# Reading the interface between a minibinder and a MerR family regulator

The target is a MerR family transcriptional regulator from Lachnospiraceae, or possibly one domain of it.

Target sequence: MKLNVLETSKKLNMSPHTIRYYTNVGLVPSLEYDEHGNRVFDGDDLNWLLCARFLRESGMPVAQVKHYFSLCQQGDSTIQERFDILLKLQEQTEGELKQIQRRADCINNKIEHCRRILARQIPDDCNPIYWPADSLN

Starting binder, 94 residues: SSVDEDELVEELLEALDRVGFDVDRSSVRRFVRRLLRIFRELKRAGRLTVDNFINYAADAFVEELGVDEDDPNIDEIMVAGHQFSDDVLDRLLS

Folding the sequences together gives this model.
């Protein structure tokens, strides 16, 4: 049974605009159009859309998702290559998480320091107007 | 039947601002004008469908606005463009 974009949108709980974007950039390898130019989706196409959403929301670039899907279509012989792609994505995602954590820690420290300034426990020493200009001579 | 080009330009500028895509007004106006031309050409050729219109509109969106495929917000930018084009089509058909 074939679905149109709106029916697919309801079934997957996925915006029709996201579905159209993903199909436009080639993330549904077996996509067909009817004689009027409308997209028609079968069960395999819905699976591609769900996987595309997951990979795209995980930060995988469109070109890499297309490559990953081409490897999927080749079957079991590409399992190692697909795993290596996911490991690289994991490494990138973990790196981004660490950077966000460092920023949060920095701001938390500045907040705690500023609380001590507001409580008059220390001077306003984080204000650049009070810093020495010794590094300029 | 008349669609206010200035209103469409402002609506798209606002939508793109919400997703953090910085774009100039003249580029947005070129896209809006091209979008209206796509509608007329597809209608005259008897090929007007939502999917046909959106496909040509998406290409025009990338080209006229200079959308970078490597933009970290690319999905949000492109979805906003698709939604705007769909909204315009609805107005043109109403």
């Amino acid at each position: 049974m074939k679905l149109n974009v709106l029916e697919t949108s309801k079934k997957l709980n996925m915006s029709p605009h996201t579905i159209r974007y993903y199909t436009n950039v080639g993330l549904v390898p077996s996509l067909e159009y009817d004689e009027h130019g409308n997209r028609v989706f079968d069960g395999d196409d819905l699976n591609w859309l769900l996987c595309a959403r997951f990979l795209r929301e995980s930060g995988m670039p469109v070109a890499q998702v297309k490559h990953y899907f081409s490897l999927c279509q080749q079957g079991d012989s590409t399992i190692q290559e697909r795993f290596d792609i996911l490991l690289k994505l994991q490494e990138q995602t973990e790196g981004e998480l660490k950077q966000i954590q460092r920023r949060a820690d920095c701001i938390n420290n500045k907040i705690e320091h500023c609380r001590r300034i507001l409580a008059r426990q220390i001077p306003d020493d984080c204000n650049p107007i009070y810093w020495p200009a010794d590094s300029l001579n | 039947s008349s669609v206010d080009e200035d209103e469409l330009v402002e609506e798209l500028l606002e939508a793109l601002d919400r997703v953090g895509f910085d774009v100039d007004r003249s580029s947005v106006r070129r896209f809006v004008r091209r979008l209206l031309r796509i509608f007329r050409e597809l209608k005259r050729a008897g090929r007007l469908t939502v999917d046909n219109f959106i496909n040509y509109a998406a290409d025009a969106f990338v080209e006229e606005l200079g959308v970078d495929e490597d933009d970290p917000n690319i999905d949000e930018i492109m979805v906003a463009g698709h939604q705007f084009s769909d909204d315009v089509l609805d107005r043109l058909l109403s």

The site is largely helical, built from the target's His17, Thr18, Arg20, Tyr21, Asn24 and Arg56, with an adjoining loop running from His36 to Arg39. The binder presents its third and fourth helices to this surface. No binding measurements enter this account, and every structure and outcome is a computed prediction.

## 1. Positions 82 and 83

The variant has tyrosine in place of His82 and alanine in place of Gln83, and the predicted verdict is stabilizing for binding. On the binder's fourth helix, Tyr82 does what histidine did, packing against the target's His17, Arg20 and Tyr21 and hydrogen bonding to Asn24. Ala83, like glutamine, rests against His17. The larger ring may fill the space better, or the alanine may steady the helix, but neither can be credited separately. Both go into the running best.

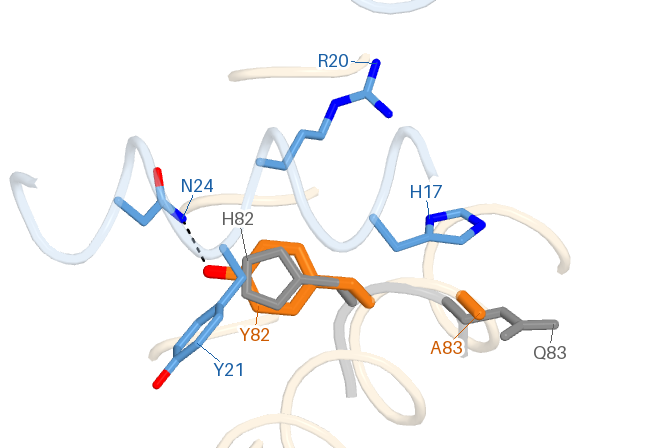
Tyrosine in place of His82 and alanine in place of Gln83, with old side chains gray, new ones orange, and the target's His17, Arg20, Tyr21 and Asn24 blue. Here and below, any dashes link polar atoms that lie close in one sampled model; the text follows the consensus of the predictions, so the two can differ.

## 2. Position 68

Think of asparagine in place of Asp68 as a neutral edit for predicted binding. This binder loop position makes no lasting contact with the target in either form, so its charge probably matters little. The running best is unchanged.

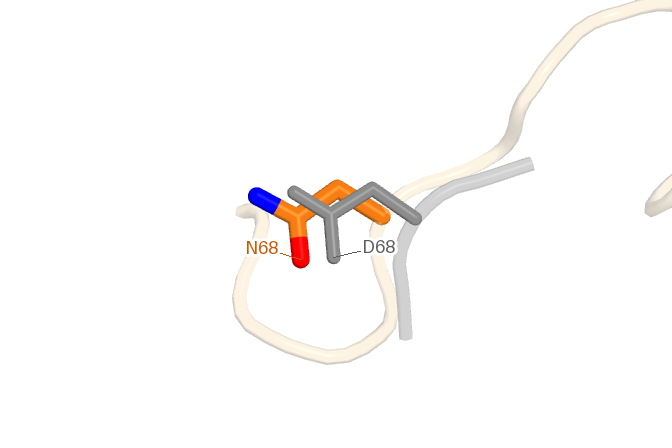
Asparagine in place of Asp68, with no target residue close enough to draw.

## 3. Position 58

With leucine in place of Ala58, modelled binding drops sharply. Ala58, on the binder's third helix, has no persistent contact with the target, yet the leucine variant cannot be placed with confidence. I suspect the bulkier side chain crowds the interface or the binder's own helices, though the contacts cannot settle this. Alanine stays.

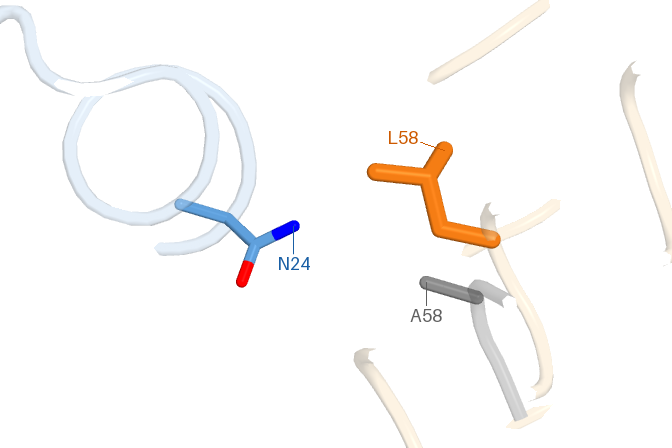
Leucine in place of Ala58, shown with the target's Asn24.

## 4. Position 50

I'd call tyrosine in place of Val50 a loser for predicted binding. Valine, early in the binder's third helix, only grazes the target's Arg20, whereas tyrosine packs against it and adds a hydrogen bond. The extra contact does not explain the setback, and the running best keeps valine.

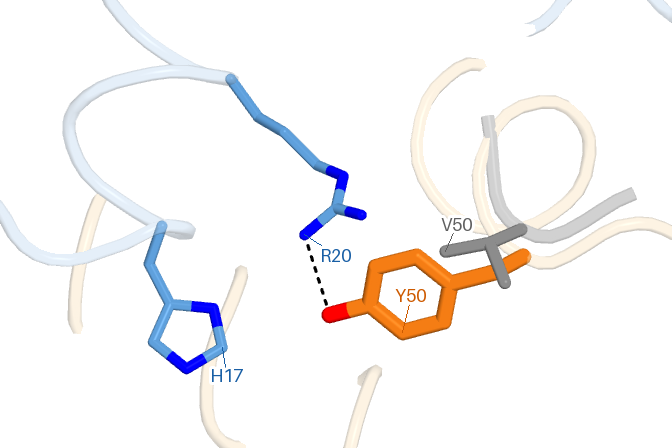
Tyrosine in place of Val50, shown with the target's His17 and Arg20.

## 5. Position 51

With arginine in place of Asp51, the complex is predicted to form far less readily. From the binder's third helix, Asp51 forms salt bridges with the target's Arg20 and Arg39, and also packs against Arg39 and hydrogen bonds to its backbone. The variant has no reliable binding mode. Losing the carboxylate is the likely cause, perhaps aggravated by putting a positive charge between arginines. Aspartate stays.

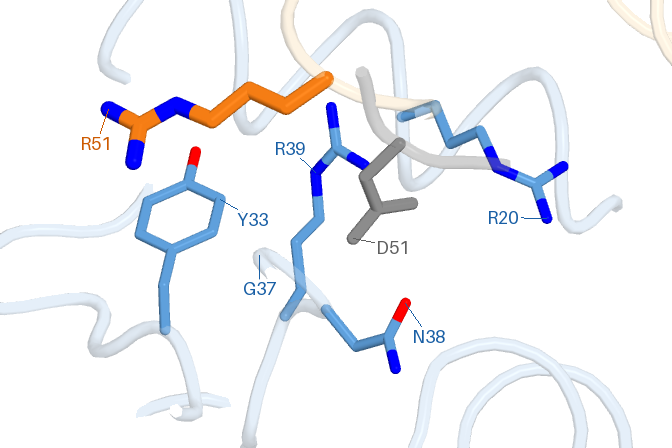
Arginine in place of Asp51, shown with the target's Arg20, Tyr33, Gly37, Asn38 and Arg39.

## 6. Position 82

Here the change is phenylalanine in place of Tyr82, and the computed verdict is neutral for binding. The ring still lies against the target's Arg20 and Tyr21, but leaves His17 and trades the Asn24 hydrogen bond for packing. The binder's Val79 also picks up Tyr21. The hydroxyl therefore seems dispensable, with the ring doing most of the work. The running best retains tyrosine.

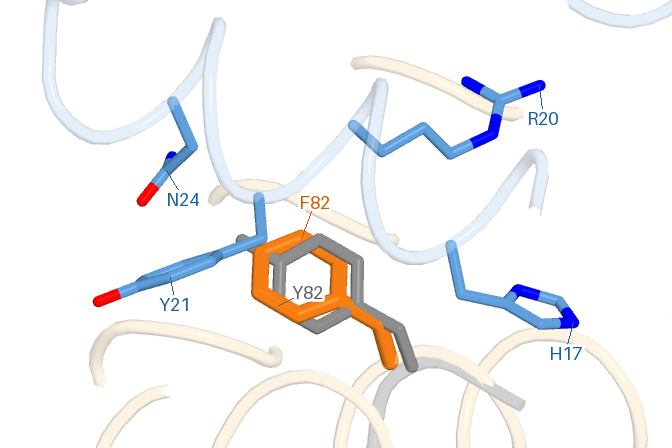
Phenylalanine in place of Tyr82, shown with the target's His17, Arg20, Tyr21 and Asn24.

## 7. Positions 51 and 82

Think of serine in place of Asp51, together with lysine in place of Tyr82, as a severe downgrade to predicted binding. No convincing complex emerges. Serine cannot form salt bridges with the target's Arg20 and Arg39, and lysine replaces a well-packed ring with a positive charge near Arg20. Either could be responsible, and neither is kept.

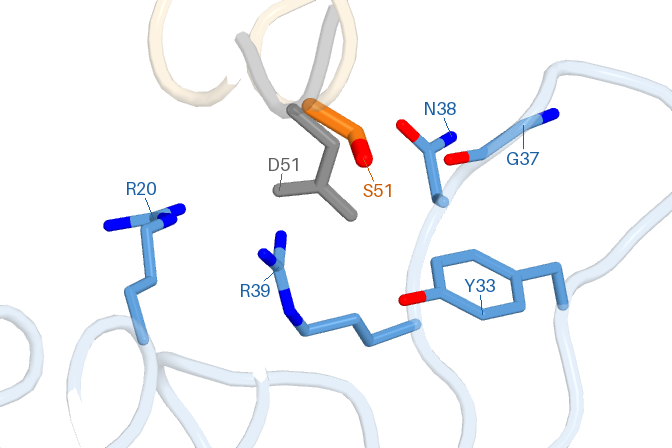
Serine in place of Asp51, with the variant overlaid on the earlier design's pose beside the target's Arg20, Tyr33, Gly37, Asn38 and Arg39.

## 8. Positions 58 and 75

With leucine in place of both Ala58 and Asp75, modelled binding falls steeply, and the binder's placement becomes uncertain. Asp75, on the binder's fourth helix, had packed against and hydrogen bonded to the target's Tyr21 while forming a salt bridge with Arg56. Leucine cannot make those polar interactions, but Leu58 alone already unsettles the complex, so the cost at position 75 remains unknown. The pair is discarded.

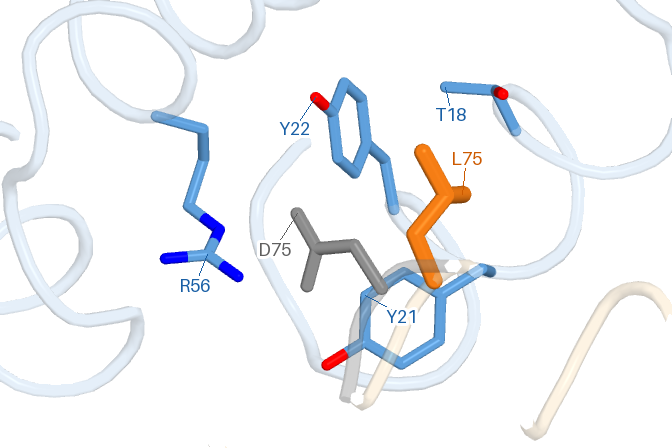
Leucine in place of Asp75, shown with the target's Thr18, Tyr21, Tyr22 and Arg56.

## 9. Positions 78 and 86

I'd call isoleucine in place of Met78, with tyrosine in place of Asp86, neutral for predicted binding. Both fourth-helix positions keep their target partners, Tyr21 and His17 respectively. The binder's Val79 gains packing on Tyr21, while its Ile54 slips off Arg20 and its Asp51 loses the packing and backbone hydrogen bond with Arg39. These positions may be tolerant, or opposing effects may cancel. The running best stands.

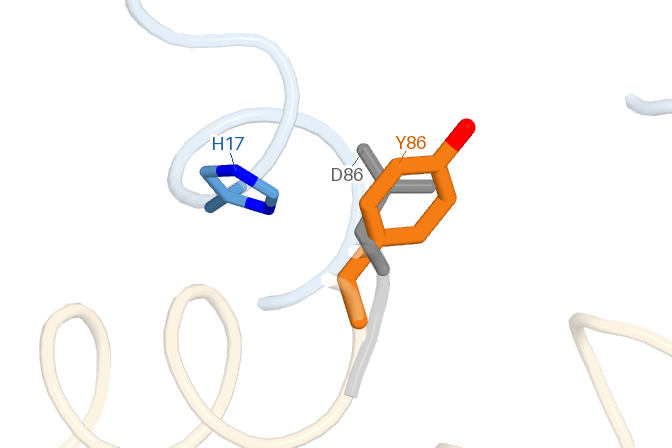
Tyrosine in place of Asp86, shown with the target's His17.

## 10. Position 50

With glutamine in place of Val50, the complex is expected to form less readily. Like tyrosine, glutamine reaches the target's Arg20 with a hydrogen bond that valine cannot make. Perhaps both longer, more polar side chains draw that arginine away from its best arrangement with the binder's Asp51, although the contacts do not show it. Valine stays.

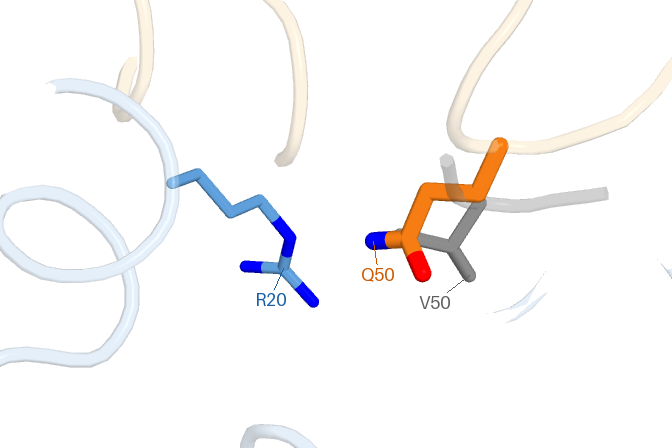
Glutamine in place of Val50, shown with the target's Arg20.

## 11. Position 39

This variant puts tyrosine in place of Phe39, and the predicted verdict is neutral for binding. Neither ring, on the binder's second helix, keeps any contact with the target. The binder's Asp51 stops packing against the target's Arg39, apparently at little cost. The substitution is not carried forward.

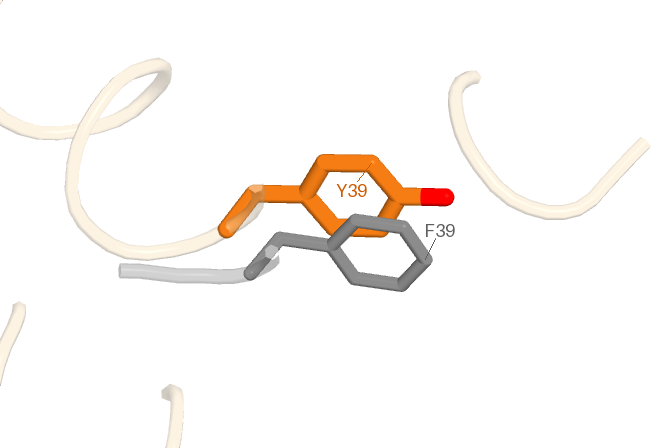
Tyrosine in place of Phe39, with no target residue near enough to show.

## 12. Positions 55 and 83

Think of aspartate in place of Asn55, plus arginine in place of Ala83, as leaving predicted binding about level. On the binder's third helix, position 55 exchanges hydrogen bonds with the target's Asn24 and Arg39 for a salt bridge with Arg39. Arg83 packs against His17, as alanine did. The pair alone cannot tell us whether both are inert or one offsets the other. The running best is unchanged.

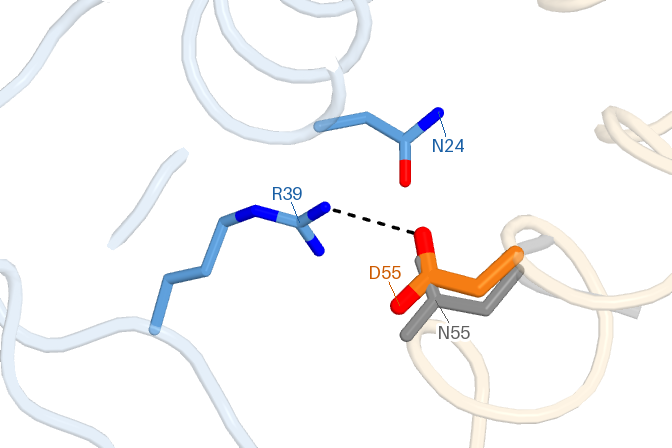
Aspartate in place of Asn55, shown with the target's Asn24 and Arg39.

## 13. Position 55

With only aspartate in place of Asn55, modelled binding rises. The salt bridge with the target's Arg39 again replaces asparagine's hydrogen bonds, and the binder's Asp51 loses its packing on Arg39. Another carboxylate beside that arginine appears to outweigh these losses. It follows that Arg83 probably masked the gain before, perhaps because positive charge suits this arginine-rich site poorly. Asp55 joins the running best.

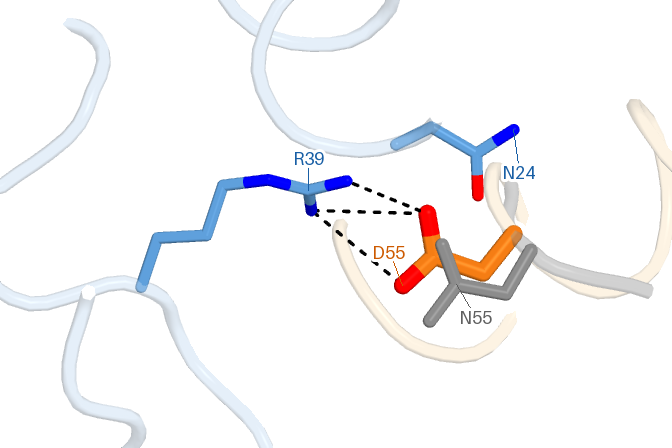
Aspartate in place of Asn55 as a single substitution, with the target's Asn24 and Arg39.

## 14. Positions 78 and 79

I'd call lysine in place of Met78, with methionine in place of Val79, a heavy loser for predicted binding. Lys78 still packs against the target's Tyr21, while position 79 shifts from His17 to Tyr21. Elsewhere, the binder's Thr49 gains packing on Asn38, and its Asp75 packs against Arg56 and hydrogen bonds to the backbone of Val62. A partly buried lysine charge or crowding around Tyr21 could outweigh those additions, but the substitutions cannot be separated. Both are dropped.

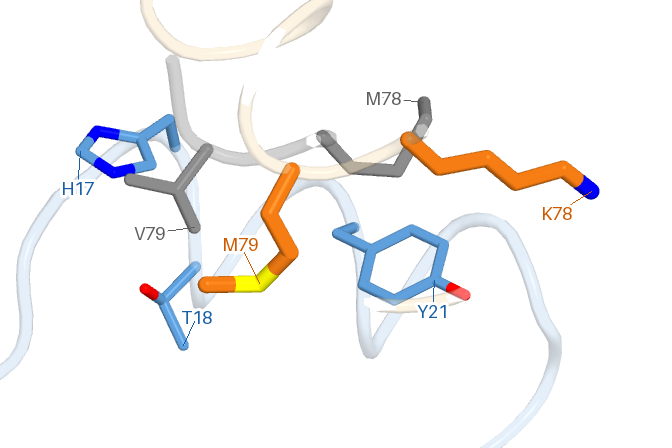
Lysine in place of Met78 and methionine in place of Val79, shown with the target's His17, Thr18 and Tyr21.

## 15. Position 54

With threonine in place of Ile54, the complex is predicted to form more readily. Isoleucine, on the binder's third helix, packed against the target's Arg20, which threonine scarcely reaches. However, the binder's Val50 now packs against Arg20, and its Thr49 against Asn38. My inference is that the smaller side chain lets this end of the helix settle closer. Thr54 enters the running best.

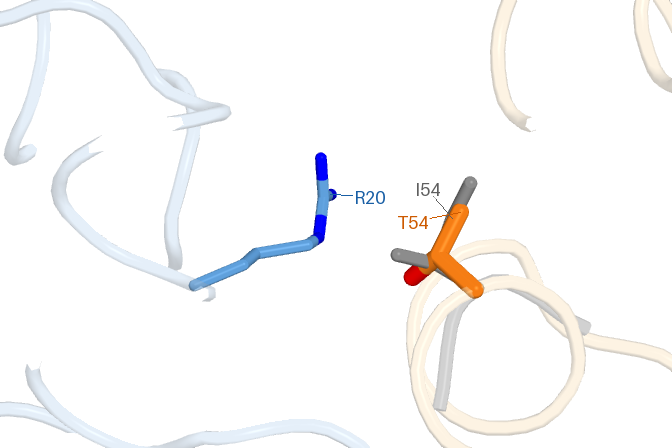
Threonine in place of Ile54, shown with the target's Arg20.

## 16. Position 51

The change is tryptophan in place of Asp51, and the computed verdict is strongly destabilizing for binding. Tryptophan packs against the target's Val5 and Asn38 and hydrogen bonds to Asn38, but the salt bridges with Arg20 and Arg39 and the Arg39 backbone hydrogen bond are gone. The binder's Thr49 also loses Asn38 and its Val50 loses Arg20, although its Asp75 gains a hydrogen bond to Tyr22. Bulk seems a poor replacement for this carboxylate, and aspartate stays.

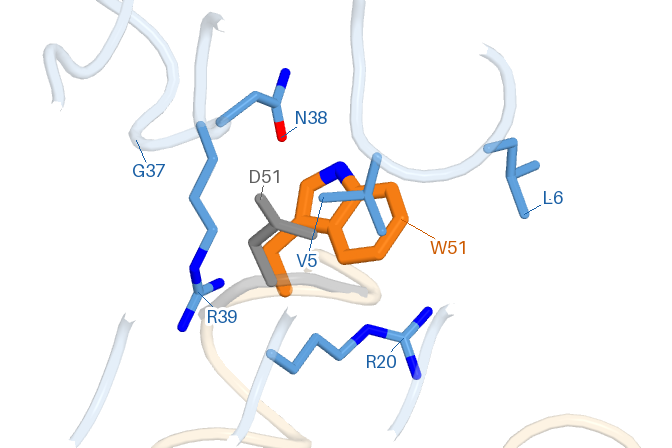
Tryptophan in place of Asp51, shown with the target's Val5, Leu6, Arg20, Gly37, Asn38 and Arg39.

## What the target wants from a binder

The best design overall is variant 15, carrying Thr54, Asp55, Tyr82 and Ala83. It is predicted to bind far better than the starting binder, with a confidently modelled interface.

Final binder: SSVDEDELVEELLEALDRVGFDVDRSSVRRFVRRLLRIFRELKRAGRLTVDNFTDYAADAFVEELGVDEDDPNIDEIMVAGYAFSDDVLDRLLS

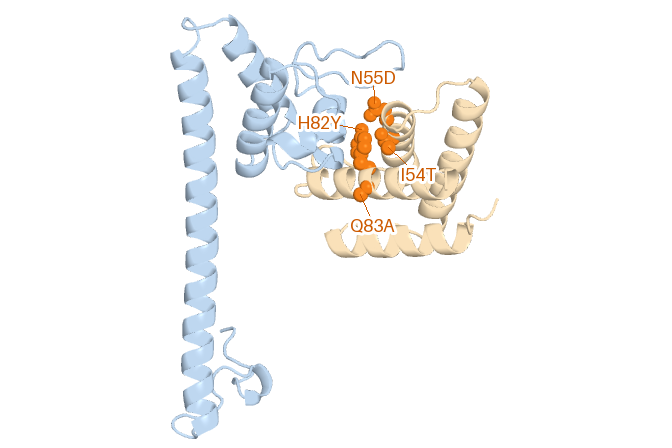
The whole final complex, with the target pale blue, the binder pale orange and side chains that differ from the start as orange spheres.

The predictions favor acidic side chains facing the target's arginines. The binder's Asp51 bridges Arg20 and Arg39, and every variant lacking it fares much worse. Asp55 reinforces the pairing with Arg39. Asp75 engages Arg56 and Tyr21, though its contribution is never isolated. Around these charges, the predictions favor compact residues: valine at 50, threonine at 54 and alanine at 58. The binder's Thr49 and Asn52 add hydrogen bonds to the target's loop.

On the binder's fourth helix, they favor an aromatic ring at 82, tyrosine or phenylalanine, against the target's Arg20 and Tyr21. Beside it, the binder's Met78 covers Tyr21, Val79 meets His17 and Thr18, and Ala83 and Asp86 rest against His17.

The predictions argue against replacing Asp51, putting leucine at 58, or reaching for the target's Arg20 with a longer polar side chain at 50. They also discourage added positive charge on the binding face, although the evidence at 78, 82 and 83 comes only from paired substitutions.